# Designing an antibody against an AMP-binding enzyme domain

A phenylalanine, set between a serine and a lysine in a short helical turn, is the landmark of this site. It belongs to an AMP-binding enzyme C-terminal domain-containing protein from Actinomycetota, and the binder is an antibody Fv. All structures and binding outcomes here are computed predictions, and none has been measured in an assay.

Target sequence: MVQDRGLCSLDEEGRVTYHGRIKDMLKVGGENVAAVEIEGFLSHHPAIQLAQVVSAPDNKYVEVPAAFIQLKEGMSSTENEIIEFCKGQLSSFKIPRYVRFVTEWPMSATKIQKIRLREQIAAEIRG

Starting antibody: VH: QVHLQQSGAELMKPGASVKISCKATGYTLTIGLMEWVKQRPGHGLEWLGEIIPDLGITHYNEKFKGKATFTTDTSSNTAYMQLSSLTSEDSAVYYCSRPDFRKKEYYWGQGTSVTVSS VL: DIVMTQATPSIPVTPGESVSISCRSNKSLLDYLGDNDLYWFLQRPGQSPRLLIFRASKRGSGVPDRFSGSGSGTAFTLRISRVEAADVGIYFCLQEVSRPHTFGAGTKLELK

A model of the two together, with the target as the first chain:
């Protein structure tokens, strides 16, 4: 069964396990996009250890994707580099509008709290 | 070199099903998406939908939902499209395709002709 | 669905001439990253489509610089300078800003 994909967790050694749900959906300009679709694509980037995609508010599209990225140890990247990695490989409405780099994830027990990431990007956009 | 090799032409009877293959070489199918496109003589090109092989996620053009089914076999690096309940409206050339704009490319298979006899 | 209109079904040309092919959409093709998700293809007789222009103005790999794309939003133009016999075929525009992706009906380029 493939009902639950893309949920992420951390163990007590800080190792990340991807368990997300296929039902984590964004509505980008009326287009349904599963967050796991973008997260799965980003996992192929050589510098990315883990990506978590949430919705961010947008005046025109209502929602746009925002990617929060943990880089592999010793690697670097930029928002524009990650966005360019997506261009030509993903449909335009799946490409993250915003990319943010994290060194620590907001956690509840072993689960990454996407609501906290969503709140963070929404707050950044407002002000 | 990326190459998309499709299976050969099919002559089918109404009501049957057909499965078209698209074998990728020069890249690993699990990376990125594969699209399917229909071309009828005199009717131009129609996007049937896409599959993201790594996740098994599909997006169908609503017009073809229930008609076309996309699958992949990652061990053979091959994408498939099955057409069900064939009618004369399904007679067309079908393409698999994949953009890669970082390489300034948009790859297309050679096309598979399906003819449904009346 | 976004409707793509190529108003001219056929354009007769003489080798060496320049020609422009139009494509219009009923909705803006500008995405939230500032790119126009408009693509041009050539389909020569008996062949699959070949990419000419992506993101409205960028040439595909191996495409001669006599092909150029322009336009933004809802109106786009493919220009072919110094047309050659090998340019005969059908030219399609495609939008990928929203699902379903949709093609124009095509503009056939024919030698006089």
């Amino acid at each position: 069964m493939v009902q639950d994909r893309g949920l992420c967790s951390l163990d007590e050694e800080g190792r990340v396990t991807y368990h997300g749900r296929i039902k984590d959906m964004l509505k980008v300009g009326g287009e349904n996009v599963a967050a796991v679709e973008i997260e799965g694509f980003l996992s192929h980037h050589p510098a990315i250890q883990l990506a978590q995609v949430v919705s961010a508010p947008d005046n025109k599209y209502v929602e746009v994707p925002a990617a929060f990225i943990q880089l592999k140890e010793g690697m670097s990247s930029t928002e524009n580099e990650i966005i360019e990695f997506c261009k030509g490989q993903l449909s335009s409405f799946k490409i993250p509008r915003y990319v943010r780099f994290v060194t620590e994830w907001p956690m509840s027990a072993t689960k990454i709290q996407k609501i906290r990431l969503r709140e963070q990007i929404a707050a950044e956009i407002r002000g | 070199q990326v190459h998309l090799q499709q299976s050969g032409a099919e002559l089918m009877k109404p009501g049957a099903s057909v499965k078209i293959s698209c074998k990728a070489t020069g890249y690993t199918l699990t990376i990125g998406l594969m699209e399917w496109v229909k071309q009828r003589p005199g009717h131009g090109l129609e996007w049937l939908g896409e599959i993201i092989p790594d996740l098994g996620i599909t997006h169908y053009n609503e017009k073809f939902k229930g008609k076309a089914t996309f699958t992949t076999d990652t061990s053979s690096n091959t994408a498939y499209m099955q057409l069900s309940s064939l009618t004369s409206e399904d007679s067309a050339v079908y393409y698999c395709s994949r953009p890669d704009f970082r390489k300034k490319e948009y790859y297309w298979g050679q096309g598979t002709s399906v003819t449904v006899s009346s | 669905d976004i409707v793509m209109t190529q108003a001219t079904p056929s354009i007769p040309v003489t080798p060496g001439e320049s020609v422009s092919i139009s494509c219009r959409s009923n909705k803006s093709l500008l995405d939230y990253l500032g790119d126009n998700d408009l693509y041009w293809f050539l389909q020569r007789p008996g062949q699959s489509p070949r990419l000419l222009i992506f993101r409205a103005s960028k040439r595909g790999s191996g495409v001669p610089d006599r092909f150029s794309g322009s336009g933004s939003g809802t109106a786009f133009t493919l220009r072919i300078s110094r047309v050659e016999a090998a340019d005969v075929g059908i030219y399609f525009c495609l939008q990928e800003v929203s699902r379903p992706h949709t093609f124009g009906a095509g503009t056939k380029l024919e030698l006089k």

Antibody residues are marked heavy-chain or light-chain, and numbering runs sequentially along each chain, not by an antibody convention. Each mutant is compared with the working design, the best so far. At first that is the starting antibody, which has no reliably predicted position on the target.

1. Heavy-chain D100N in CDR-H3 and light-chain R55L in CDR-L2 each remove a charge, at positions whose contacts are unknown. Applied to the working design, the pair is predicted to disfavor binding, and it is dropped. The mutant cannot be placed reliably either, so the contacts offer no explanation.

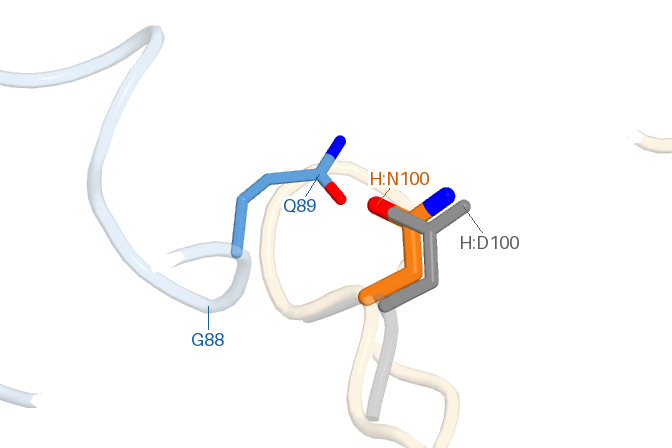
Heavy-chain D100N near target Gly88 and Gln89, with the old side chain in gray, the new one in orange and target residues in blue. Only one of the repeated predictions is pictured each time, with dashes for its possible hydrogen bonds; some don't hold up in repeat predictions, and the text doesn't count them.

2. Heavy-chain I52V trims a side chain in CDR-H2, while light-chain R99E reverses a charge in CDR-L3. Neither old residue has dependable contacts. For this mutant, we'd expect binding to be stronger than the working design's, and both replacements are kept. The antibody now settles into a defined position, with heavy-chain Val52 against target Glu37. Light-chain Glu99 rests on target Phe93 and forms a salt bridge with target Lys94. That charge pairing is a plausible reason, though the replacements are not tested separately.

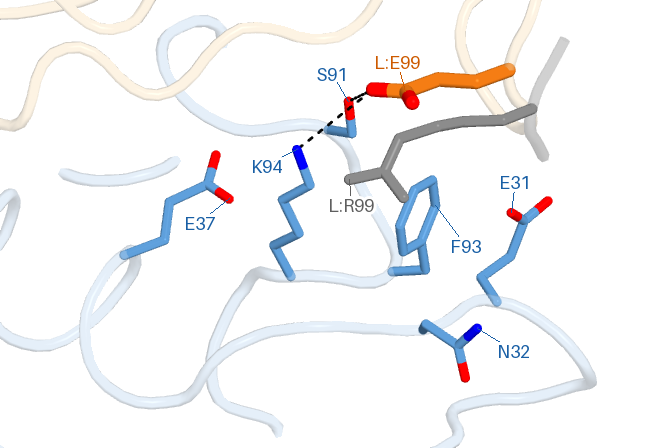
Light-chain R99E with target Glu31, Phe93, Lys94 and their neighbors.

3. Heavy-chain I57R in CDR-H2 comes with heavy-chain F101L in CDR-H3. The isoleucine lies against target Glu37 and the phenylalanine against target Gly88. As a variant of the working design, this is predicted to be a weaker binder, and it is set aside. The arginine meets target Ala34, the leucine stays on Gly88, and the light-chain backbone gains hydrogen bonds to target Arg97 and Ser92. These gains may not repay a poorer fit at either replaced position.

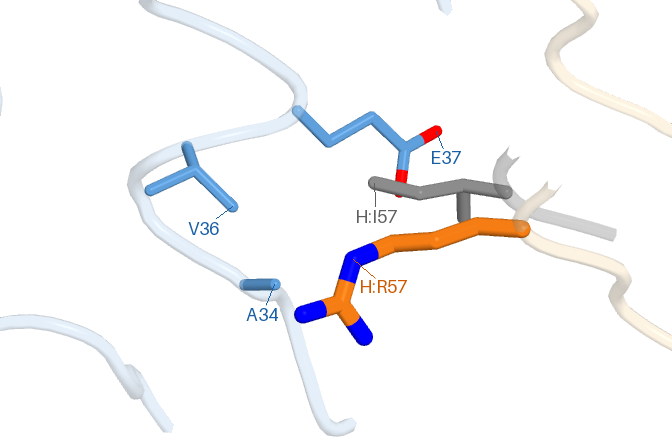
Heavy-chain I57R with target Ala34, Val36 and Glu37.

4. Heavy-chain D54Y puts an aromatic ring in CDR-H2, replacing an aspartate that hydrogen-bonds to target His44. With the working design as the baseline, predicted affinity stays about level, so the aspartate remains. The tyrosine lies against target Gly40 and His44, while heavy-chain Ile31 loses its contact with that histidine. The new packing seems roughly to balance what is given up.

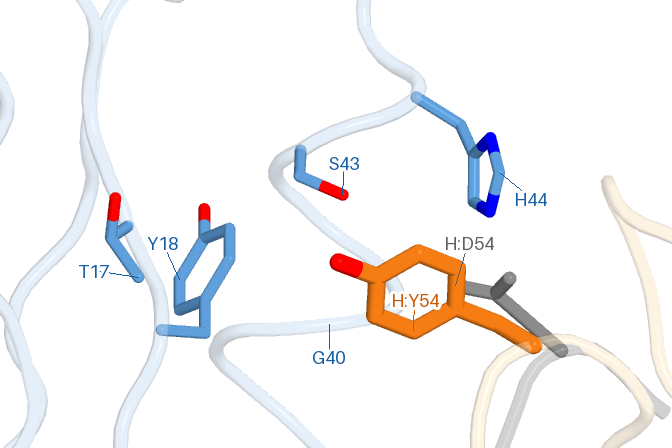
Heavy-chain D54Y with target Gly40, His44 and nearby residues.

5. Heavy-chain L33T places a smaller, polar residue in CDR-H1, where leucine presses against target Gln89. Applied to the working design, it favors binding in the prediction and is carried forward. The threonine only grazes Gln89. A bulky hydrocarbon may have been crowding this polar loop residue, in which case less contact makes a better fit.

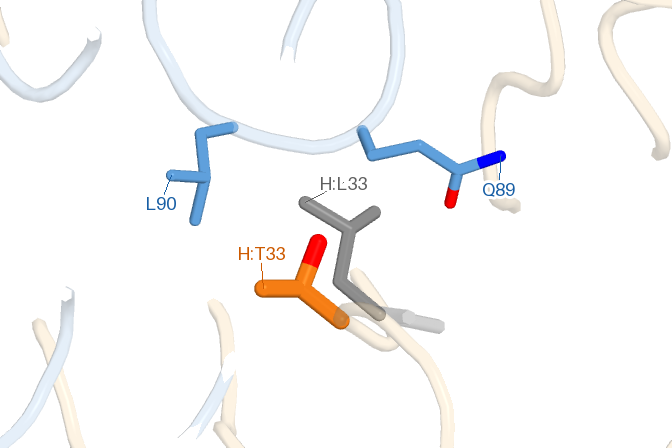
Heavy-chain L33T with target Gln89 and Leu90.

6. Light-chain D35Q exchanges a CDR-L1 aspartate, salt-bridged to target Lys87, for a longer, neutral amide. We'd expect this mutant's binding to be far weaker than the working design's, and it is rejected. The glutamine hardly reaches the lysine, and the salt bridge is gone. This suggests that the position needs a negative charge and that polarity alone is not enough.

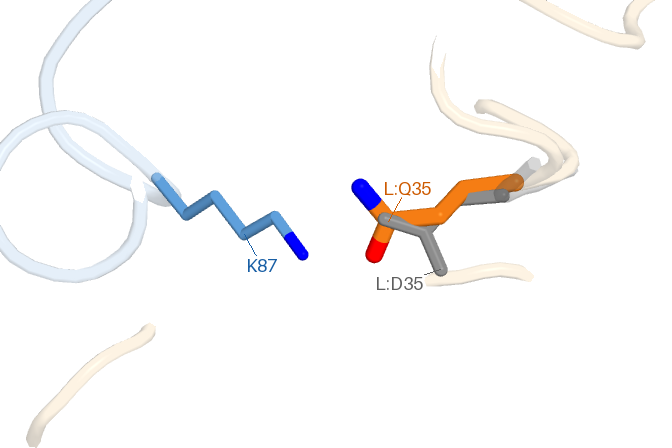
Light-chain D35Q with target Lys87.

7. Light-chain Y32T changes a CDR-L1 tyrosine that nestles among target Tyr61, Val64, Phe93 and Arg97. Its side chain hydrogen-bonds to the target backbone at Ser92, Phe93 and Ile95, and its own backbone bonds to Tyr61. The mutant is modelled as a far weaker binder than the working design, so the tyrosine stays. The complex no longer has a trustworthy arrangement. Threonine has a hydroxyl too, but is probably too short to fill the space or reach those backbone groups.

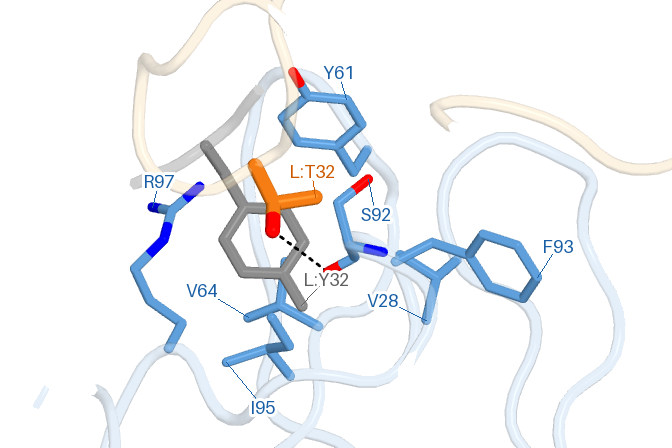
Light-chain Y32T among target residues including Tyr61, Val64, Phe93 and Arg97.

8. Heavy-chain I57N makes a CDR-H2 position polar, where isoleucine now sits in light contact with target Val36 and Glu37. Against the working design, it lowers predicted affinity and is not kept. The asparagine brushes target Ala34 and Glu37. Such faint contacts explain little, though a preference for a nonpolar side chain would also fit the earlier mutant carrying arginine here.

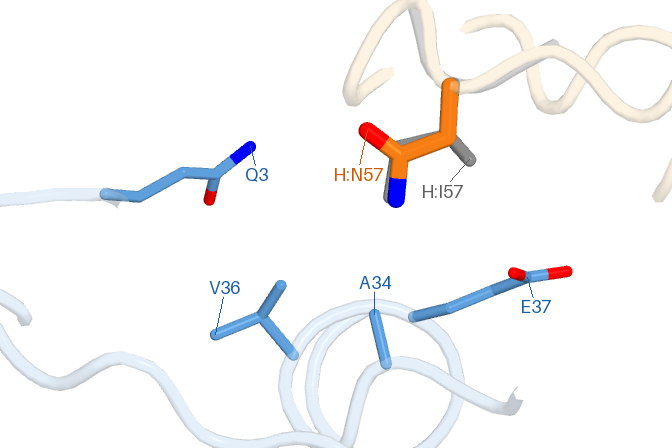
Heavy-chain I57N with target Gln3, Ala34, Val36 and Glu37.

9. Light-chain Y32R puts a long, positive side chain in place of the CDR-L1 tyrosine that sits among target Tyr61, Val64, Phe93 and Arg97. Applied to the working design, it is computed to strongly disfavor binding and is discarded. As with threonine, the antibody's placement becomes uncertain. Length apparently cannot substitute for a flat ring tipped with a hydroxyl, and target Arg97 may also repel the new charge.

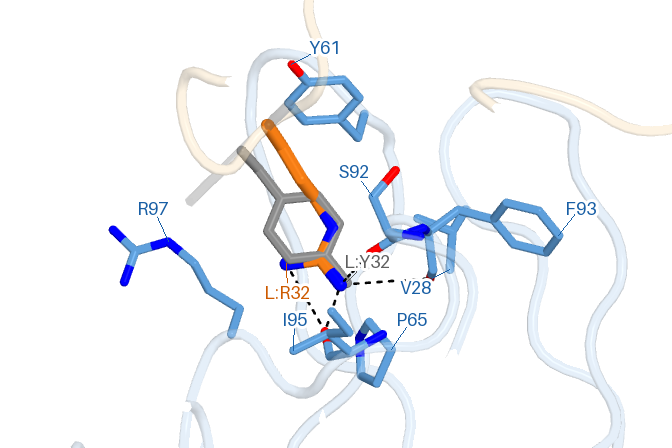
Light-chain Y32R among target residues including Tyr61, Phe93, Ile95 and Arg97.

10. Heavy-chain D100A reduces a CDR-H3 aspartate, hydrogen-bonded to target Gln89, to a methyl side chain. We'd expect weaker binding than the working design's, so the aspartate is retained. The alanine only skims target Gly88 and Gln89, and heavy-chain His59 loses a hydrogen bond to target Lys94. The carboxylate may help organize this region, which would also fit the first mutant, although its asparagine came with another replacement.

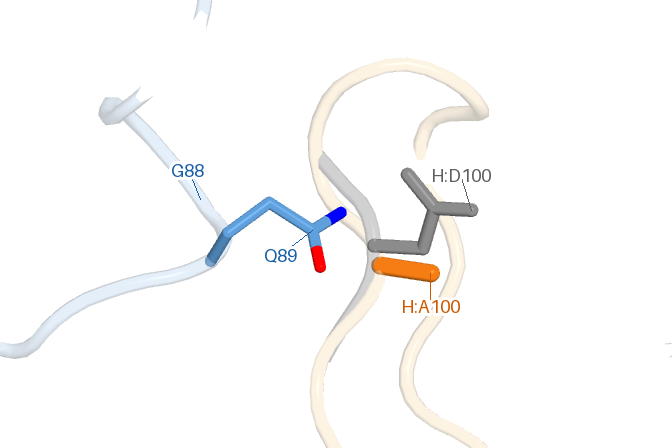
Heavy-chain D100A with target Gly88 and Gln89.

11. Heavy-chain L55V shortens a CDR-H2 leucine that leans on target Val36. As a variant of the working design, it is predicted to be a stronger binder, and it takes over. The valine keeps the Val36 contact, while hydrogen bonds disappear between heavy-chain Asp54 and target His44, and between heavy-chain His59 and target Lys94. A compact side chain may sit better against this helix, but the contacts do not account for the gain.

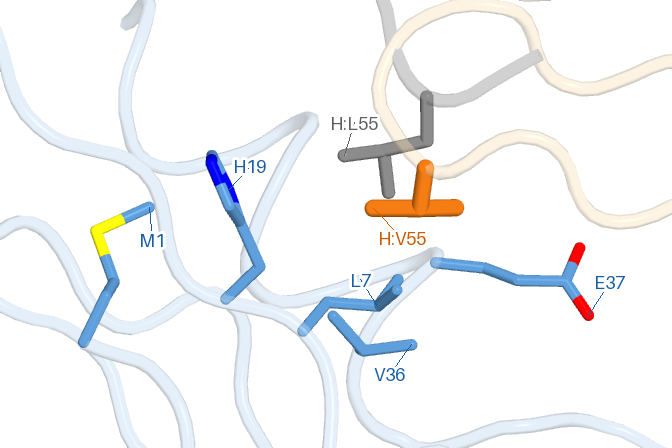
Heavy-chain L55V with target Val36, Glu37 and surrounding residues.

12. Heavy-chain R102P in CDR-H3 is paired with light-chain S98D in CDR-L3. The arginine lies against target Phe85, and the serine hydrogen-bonds to target Glu31. With the working design as the baseline, the pair sharply lowers predicted affinity and is dropped. The new aspartate sits close to Glu31, acid facing acid. The proline loses Phe85 and only grazes target Glu84, Lys87 and Gln89. Heavy-chain Pro99 gains contact with target Gly88, but heavy-chain Phe101 loses its backbone hydrogen bond there, and light-chain Arg55 nears the positive charge of target Lys87. Repulsion, a reshaped loop or both could be responsible.

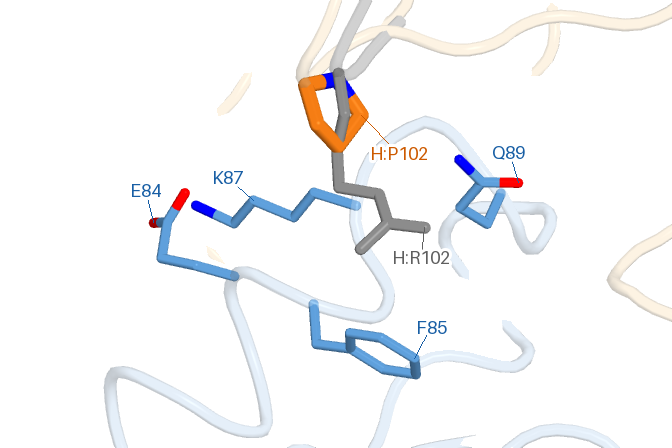
Heavy-chain R102P with target Glu84, Phe85, Lys87 and Gln89.

13. Heavy-chain L29F enlarges a CDR-H1 residue with no consistent target contact, and light-chain D37E lengthens a CDR-L1 aspartate that hydrogen-bonds to target Ser92. Applied to the working design, the pair is predicted to favor binding, and both are adopted. The glutamate rests against Ser92 without the hydrogen bond, the phenylalanine still has no lasting target partner, and heavy-chain Val52 loses its contact with target Glu37. These changes leave the gain unexplained, and neither replacement can be credited alone.

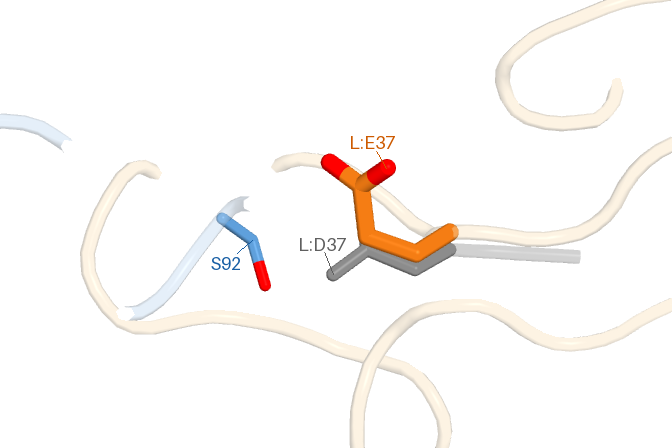
Light-chain D37E with target Ser92.

14. Heavy-chain D54K reverses the charge of a CDR-H2 aspartate that by now only brushes target Gly40 and His44. We'd expect much weaker binding than the working design's, and the mutant is rejected. The lysine lies against Gly40. Elsewhere, heavy-chain Asp100 regains a hydrogen bond to target Gln89, while light-chain Arg55 loses one to the backbone of target Lys87. Since a bulky, neutral tyrosine was tolerated earlier, the positive charge is a likelier cause than size or loss of the acid.

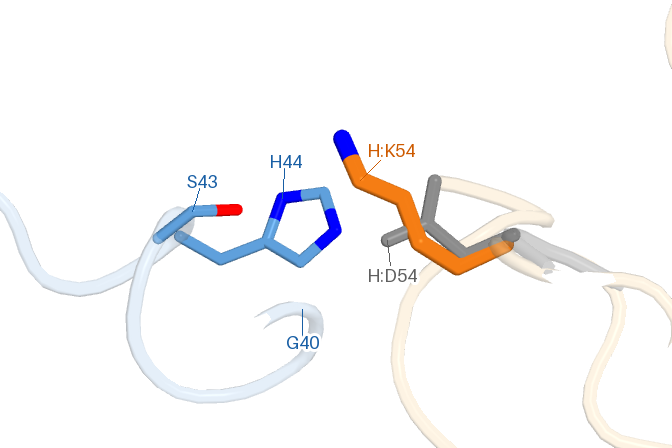
Heavy-chain D54K with target Gly40, Ser43 and His44.

The best design overall is mutant 13, which carries heavy-chain L29F, L33T, I52V and L55V with light-chain D37E and R99E. It is predicted to bind far better than the starting antibody, through a confidently modelled interface.

Final antibody: VH: QVHLQQSGAELMKPGASVKISCKATGYTFTIGTMEWVKQRPGHGLEWLGEIVPDVGITHYNEKFKGKATFTTDTSSNTAYMQLSSLTSEDSAVYYCSRPDFRKKEYYWGQGTSVTVSS VL: DIVMTQATPSIPVTPGESVSISCRSNKSLLDYLGDNELYWFLQRPGQSPRLLIFRASKRGSGVPDRFSGSGSGTAFTLRISRVEAADVGIYFCLQEVSEPHTFGAGTKLELK

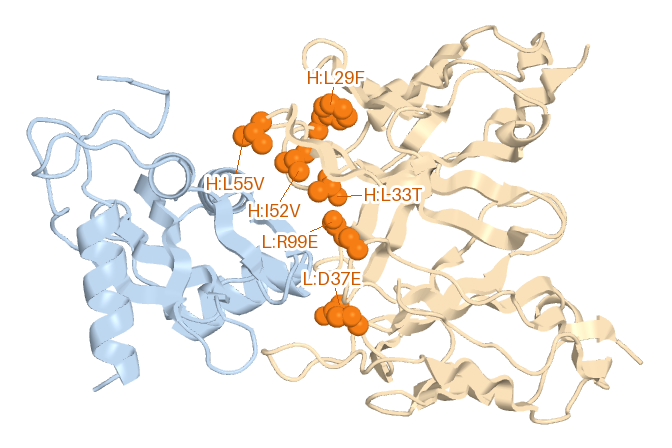
The final complex, with the target in pale blue, the antibody in pale orange and side chains that differ from the start as orange spheres.

What does this target want from a binder? The predictions most clearly favor two features of CDR-L1. Light-chain Tyr32 sets a ring among target Tyr61, Val64, Phe93 and Arg97 and offers its hydroxyl to the target backbone, while light-chain Asp35 supplies an acid for target Lys87. Between them, light-chain Leu33, never varied, lies against target Ile83, Lys87, Ile95 and Arg97. The favored design also has acids by target Phe93 and Lys94: light-chain Glu99 rests on the ring, and heavy-chain Glu50 makes the salt bridge in the final model.

On the heavy chain, the predictions favor modest nonpolar side chains, Val55 and Ile57, against target Val36 and Glu37, along with a small Thr33 and an acidic Asp100 near target Gln89. Heavy-chain Phe101 on target Gly88, heavy-chain Arg102 on target Phe85 and light-chain Ser98 at target Glu31 also look worth keeping, though that evidence comes from paired replacements.

The predictions argue against replacing light-chain Tyr32 with a small or charged residue, neutralizing light-chain Asp35, or putting lysine at heavy-chain position 54. They also disfavor combining proline at heavy-chain position 102 with an acid at light-chain position 98.